The target was a transglutaminase-like superfamily protein from Bacillus. Its binding site was a largely hydrophobic surface where helices met strands, including a strand at the C-terminus. The binder was a nanobody, numbered sequentially along its chain.

Target sequence: MLKVRVQVFLLLFYIDYLLDKKGLKETCEWIKTKKRKVTQDSVKPEELYKICEIIQTACNKHFLKDKALCLHQSLVGYYILSKNGYNVNMCVGASKVNFTAHAWIEFQERVINDTPDVKEAHNVLFSI

Starting nanobody: QVKLQQSGGGLVQPGGSLRLSCAASESIPGLYAMGWYRQAPGNQRELVATIPNFGRTYYADSVKGRFTISRDNAKNTVYLQMNNLEPGDTAVYYCNLAVLGADLSLTRYWGQGTQVTVSS

The predicted pose of the binder on its target:
Amino acid sequence: MLKVRVQVFLLLFYIDYLLDKKGLKETCEWIKTKKRKVTQDSVKPEELYKICEIIQTACNKHFLKDKALCLHQSLVGYYILSKNGYNVNMCVGASKVNFTAHAWIEFQERVINDTPDVKEAHNVLFSI
Amino acid sequence: QVKLQQSGGGLVQPGGSLRLSCAASESIPGLYAMGWYRQAPGNQRELVATIPNFGRTYYADSVKGRFTISRDNAKNTVYLQMNNLEPGDTAVYYCNLAVLGADLSLTRYWGQGTQVTVSS
Repeated sequence: MLKVRVQVFLLLFYIDYLLDKKGLKETCEWIKTKKRKVTQDSVKPEELYKICEIIQTACNKHFLKDKALCLHQSLVGYYILSKNGYNVNMCVGASKVNFTAHAWIEFQERVINDTPDVKEAHNVLFSI
Repeated sequence: QVKLQQSGGGLVQPGGSLRLSCAASESIPGLYAMGWYRQAPGNQRELVATIPNFGRTYYADSVKGRFTISRDNAKNTVYLQMNNLEPGDTAVYYCNLAVLGADLSLTRYWGQGTQVTVSS
């Protein structure tokens, strides 16, 4: 638990740097190179909710909290979970109502870092 | 300003096939997705399929296994191969380009629309 909070603290600065200097596509490409071979696919999605809650809390208490919104939090979560062998996907979608973009993480078809209805409220634009 | 030029469509019998094309007027930097939405009379516009320049393709459940989206990067063009068409596929099909900024800003472009009619 403490280890995850330290990871989030350091990683959030680096991901923000990559987004600023390289852009979203290159940041996503870099994160995928850190993905570990899946070794933990028997875990239920509910067990990952706690990890995502810790990540969200750490982002909300970070120096970058005003920028660390759904995109940063999902990128950080995707990095940490993928590096630890969980087969997660990060999705970005456009709201069916007002076309604003939103990012979230799925595990076994379940949203794990946001309310479940976010998946039905958006049209997916891309996923990694 | 990017423009999307659609081609293809038309009238086909049930079980038939059509191929839609959508060409962007210029190459798009950064992270983006192209794809199709469709709108039947009296219905809301719905997602059919998307293909990003990085990551996975997506298909609506109603077209999965029958429609295939693909891209030719050299031509800035995406294609929708529609097989085993059903009367329920009748709609105006709109090409869409969505460009995502690093701040999650979304800029969207739409093609002019093309009619697909599946009728016996």

All structures and outcomes here were predicted rather than measured, and real binding may differ. Each mutant was built on the running best, initially the starting design, and compared with it.

The first mutant was A102V, in CDR3, where the alanine rested against target L19. Its predicted effect on binding was neutral. Valine kept that contact and reached target G23 and L24, while binder L106 picked up target A101. The extra methyl groups apparently fitted without adding much.

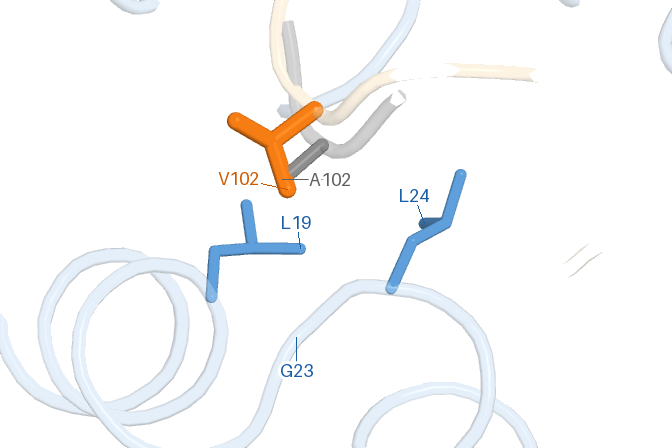
A102V beside target L19, G23 and L24, with the old side chain gray, the new one orange and target residues blue. Dashes in these pictures mark polar contacts in a single prediction; the text follows the consensus of the predictions, so the two can differ.

N53P+F54Y changed neighbours in CDR2. The asparagine had touched target K25, and the phenylalanine had lain against target K25, C28, E29, K32 and I128. The complex showed severely impaired binding in the prediction, with no reliable placement of the nanobody. Proline may have distorted the loop, or the tyrosine hydroxyl may have lacked room, but the two were not separated.

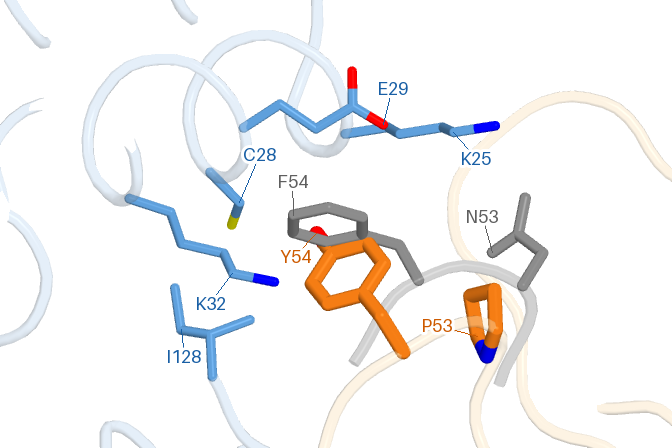
N53P+F54Y with target K25, C28, E29, K32 and I128.

R108Y replaced a CDR3 arginine that leaned on target F99. Per the model, it probably left recognition of the target intact. Tyrosine also packed against F99, and binder L106 gained target A101. An aromatic ring seemed to cover F99 about as well as arginine did, so the charge looked dispensable.

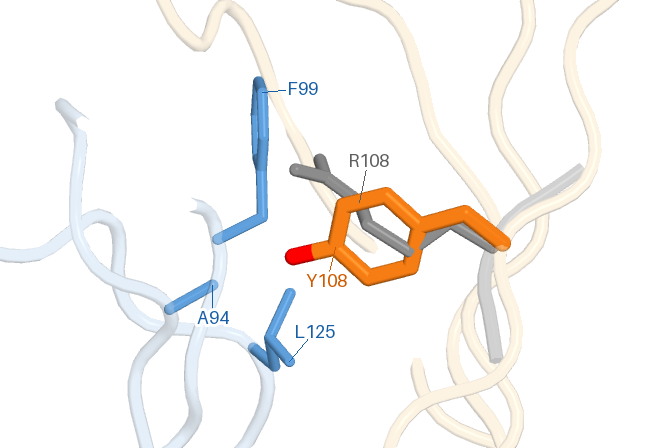
R108Y with target A94, F99 and L125.

L31I+A33L altered CDR1, where the leucine met target L24, K25 and F126 and the alanine met target L125. The mutant was predicted to be a far worse binder, and no trustworthy complex emerged. Both residues stayed hydrophobic, which suggested a problem of shape or size at one or both positions.

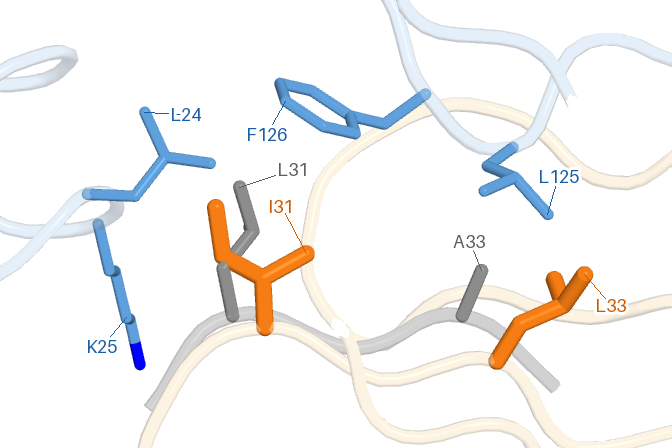
L31I+A33L with target L24, K25, L125 and F126.

N53E put an acid in place of the CDR2 asparagine touching target K25. Judged against the running best, the expected effect on binding was neutral. Glutamate kept the contact and formed a salt bridge with K25, while binder R56 lost its backbone hydrogen bond to target S127. The changes may have cancelled, or the ion pair may have been worth little in competition with water.

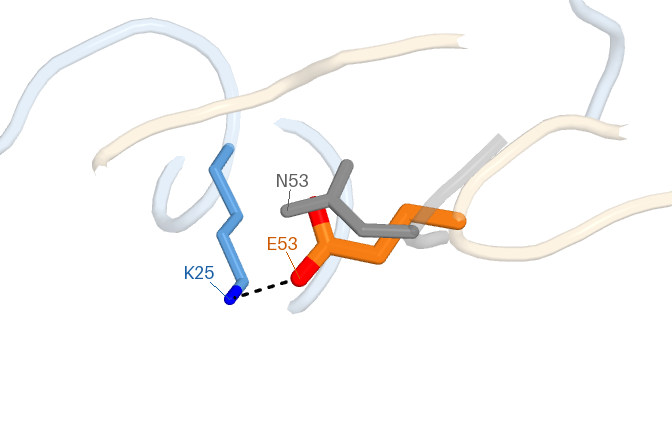
N53E beside target K25.

L100P changed the CDR3 leucine that packed against target L24, V92 and F126. Following this substitution, the modelled complex showed impaired binding. Proline retained only L24, and binder N53 came away from target K25. The short ring probably could not reach across this hydrophobic patch, and may also have constrained the loop.

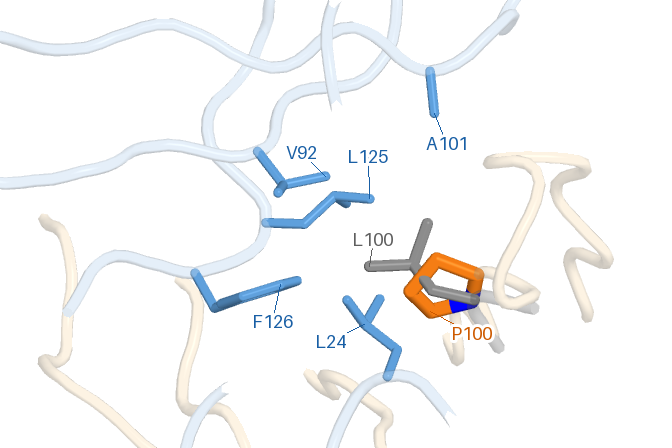
L100P with target L24, V92, A101, L125 and F126.

L31I was next tried alone, replacing the CDR1 leucine against target L24, K25 and F126. According to the model, it probably impaired recognition severely, leaving no dependable binding arrangement. Isoleucine branches closer to the backbone than leucine and may have fitted this spot poorly. L31I was thus enough to account for the earlier CDR1 result, and the effect of A33L remained unknown.

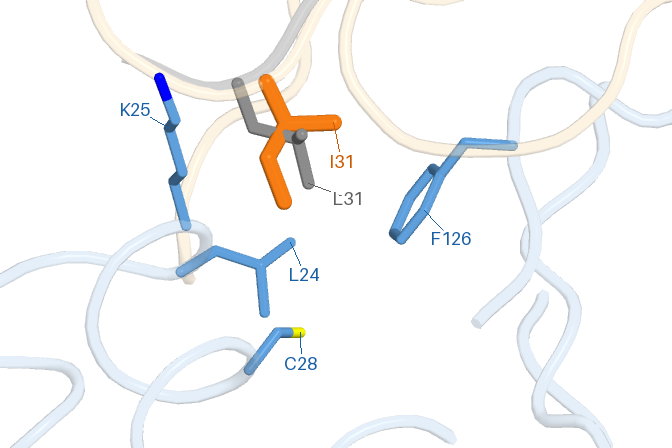
L31I with target L24, K25, C28 and F126.

L104D+R108I changed the CDR3 leucine lying against target L71, A101 and H102, along with the arginine on target F99. The prediction was for a much poorer binder, which could not be placed with confidence. Aspartate was the likelier cause, since burying a charge against nonpolar residues is costly and binder position 108 had already tolerated tyrosine, but R108I could not be cleared.

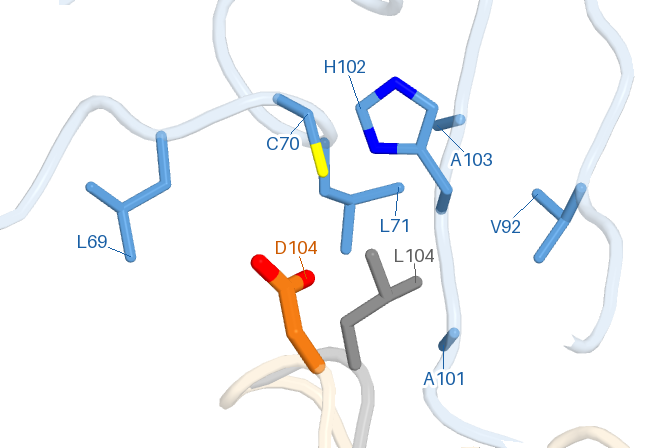
L104D with target L69, C70, L71, V92, A101, H102 and A103.

L100I returned to the CDR3 leucine on target L24, V92 and F126. The computed effect on binding was an improvement, and the mutant became the running best. Isoleucine kept L24 and V92 and exchanged F126 for L125. Binder F54 gained target F126, and binder L106 gained target A101. Unlike proline, isoleucine preserved leucine's reach, and its different branching probably let the surrounding hydrophobic residues settle together better.

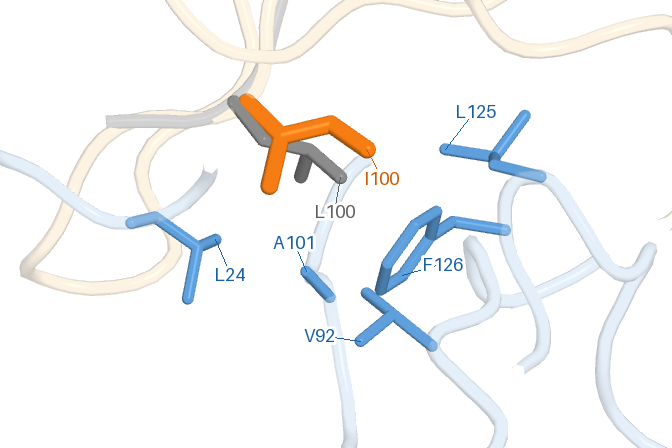
L100I with target L24, V92, A101, L125 and F126.

G55L added a side chain to a CDR2 glycine that only grazed target F126, S127 and I128. The resulting complex was predicted to bind far less well. Leucine packed against F126 and I128, and binder I100 gained F126, but binder F54 lost both of those target residues and binder R56 lost its backbone bond to S127. The leucine seemed to displace its neighbours, and the loop may also have needed glycine's backbone freedom.

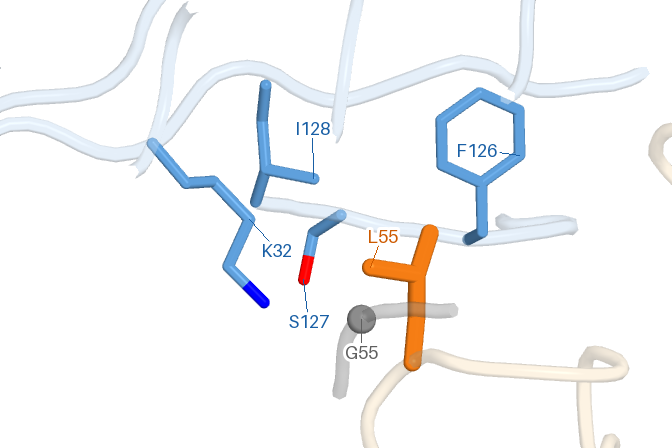
G55L with target K32, F126, S127 and I128.

P52V+L106N replaced the CDR2 proline on target F126 and the CDR3 leucine spanning target A94, F99, A101 and L125. In the model, the pair probably did great harm to recognition, and no convincing complex formed. Valine could have loosened CDR2, and asparagine would have set a polar amide on a greasy patch. Either might have been responsible.

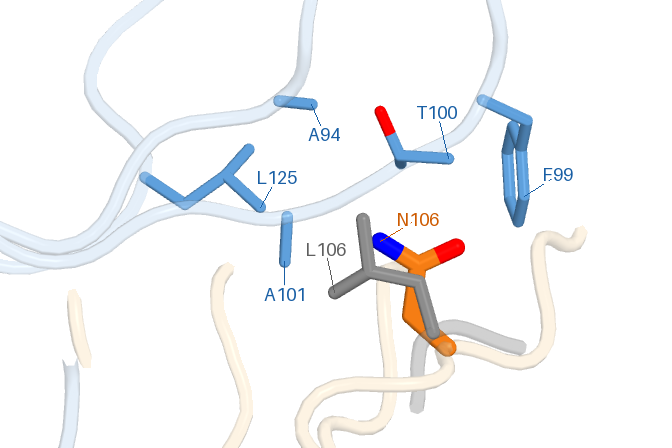
L106N, laid onto the earlier design's pose, with target A94, F99, T100, A101 and L125.

Y58N+T107S changed a CDR2 tyrosine resting on target V124 and a CDR3 threonine with no lasting target contact. The mutant was predicted to be a better binder and became the running best, with L100I retained. Asparagine still touched V124, and serine likewise made no stable contact. The aromatic ring was apparently unnecessary, but the contacts did not explain the gain or show which substitution supplied it.

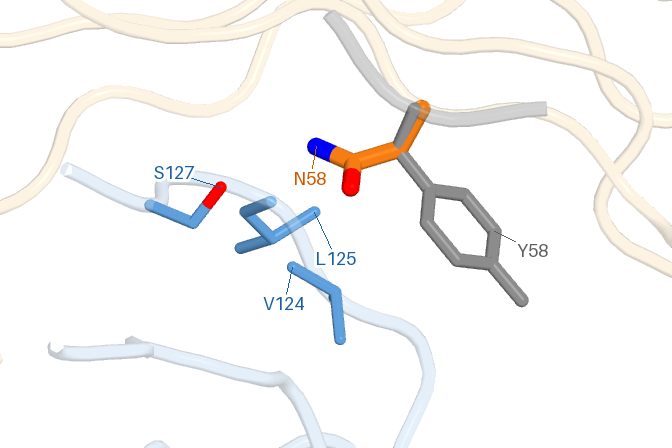
Y58N with target V124, L125 and S127.

R56V+L106M altered the CDR2 arginine that hydrogen-bonded to target N89 and, backbone to backbone, to target S127. It also replaced the CDR3 leucine on target A94, F99, A101 and L125. The expected effect was a reduction in binding. Valine kept the backbone bond and packed against S127 but lost N89. Methionine held only A94, and binder A98 lost target L125. Both the missing polar bond and the thinner hydrophobic packing could have contributed.

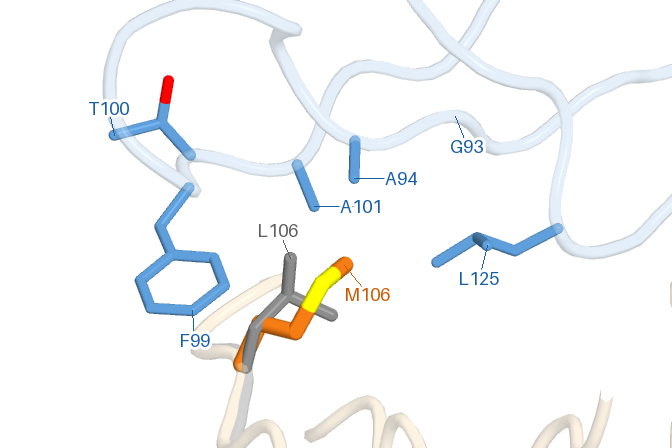
L106M with target G93, A94, F99, T100, A101 and L125.

A33T+G101P changed the CDR1 alanine against target L125 and a CDR3 glycine that brushed target L24. Following these substitutions, the complex showed improved binding in the model, and both were carried into the running best. Threonine kept the packing and added a hydrogen bond to the L125 backbone, while proline still only brushed L24. Binder T50 lost a hydrogen bond to the target V124 backbone, binder I100 lost target L24, and binder L104 lost target V92. The new bond, a stiffer CDR3 or both may have outweighed these losses.

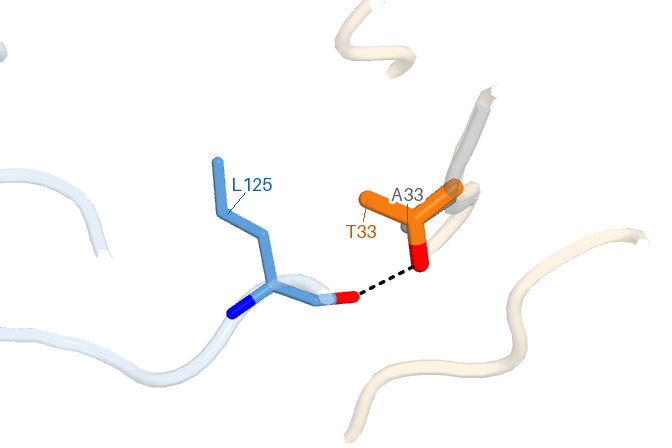
A33T beside target L125.

G55D+I100L replaced the CDR2 glycine skimming target F126, S127 and I128, and restored leucine where the CDR3 isoleucine touched target L125. Per the model, recognition was probably greatly impaired. Aspartate packed against target K32 and I128 and formed a salt bridge with K32, and leucine touched target V92 and L125. Binder R56 lost its backbone bond to S127, and binder L106 lost target A94. As with G55L, filling the glycine position may have disturbed CDR2, although undoing L100I could also have contributed.

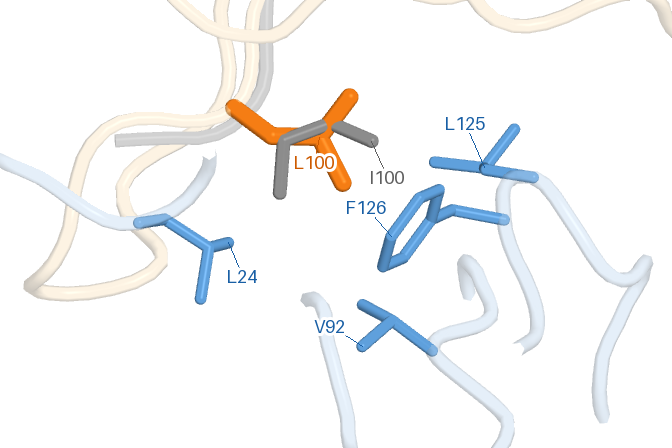
I100L with target L24, V92, L125 and F126.

L31R+A102M changed the CDR1 leucine on target L24, K25 and F126 and the CDR3 alanine on target L19. The mutant was expected to be a far weaker binder, with no credible docked structure. Arginine would have brought a long, positive side chain near K25, into a spot that had not accepted even isoleucine. That made it the stronger suspect, though methionine was never tested alone.

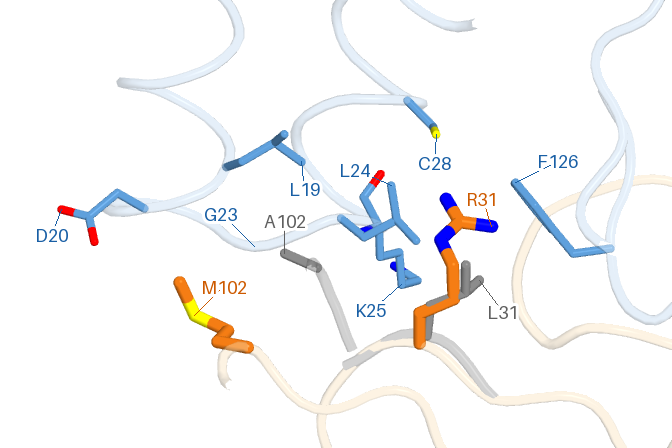
L31R+A102M, laid onto the earlier design's pose, with target L19, D20, G23, L24, K25, C28 and F126.

L104Q replaced the CDR3 leucine packed against target L71 and A101. The predicted effect on binding was a large reduction. Glutamine made only glancing contact with target C70, L71 and A101. Since even an uncharged polar residue fared badly, this result and the earlier aspartate mutant pointed to a need for hydrophobic packing here.

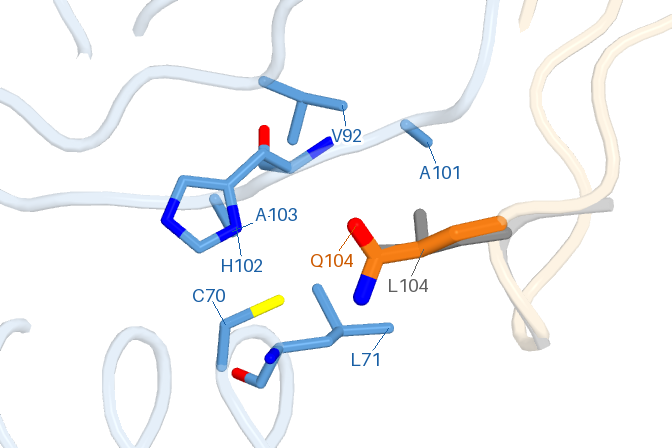
L104Q with target C70, L71, V92, A101, H102 and A103.

The best design overall was A33T+Y58N+L100I+G101P+T107S. It was predicted to bind far better than the starting nanobody, with a confidently modelled interface.

Final nanobody: QVKLQQSGGGLVQPGGSLRLSCAASESIPGLYTMGWYRQAPGNQRELVATIPNFGRTNYADSVKGRFTISRDNAKNTVYLQMNNLEPGDTAVYYCNLAVIPADLSLSRYWGQGTQVTVSS

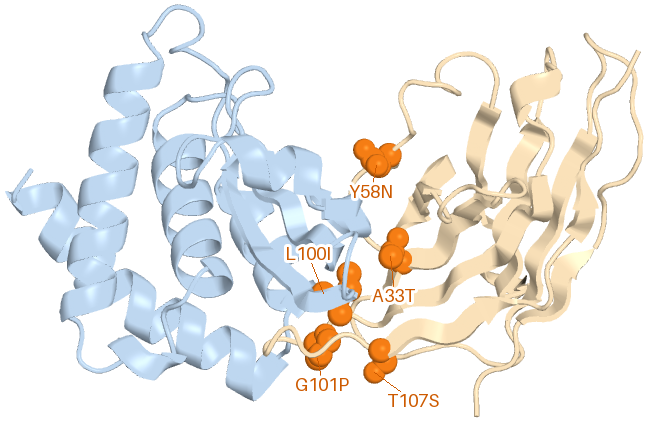
The final complex, with the target pale blue, the binder pale orange and side chains that differ from the start as orange spheres.

For this target, the predictions favored closely fitted hydrophobic side chains, particularly around target L125 and F126. The clearest preferences were binder L31 against target L24, K25 and F126, binder L104 against target L71 and A101, and isoleucine at binder position 100 against target L125. Binder P52, F54 and L106 also covered much of the site and looked worth keeping, though they were only changed in pairs. Polar support came from binder T33 bonding to the target L125 backbone and binder R56 bonding to target N89 and S127. The pairs A33T+G101P and Y58N+T107S were each favored as a unit, while binder positions 53, 102 and 108 tolerated glutamate, valine and tyrosine, respectively.

The predictions argued against replacing binder L31 or G55, making binder position 104 polar, or putting proline at binder position 100. Added salt bridges to target K25 or K32 came with no predicted gain, and preserving the fit of the loops appeared to matter more than adding contacts.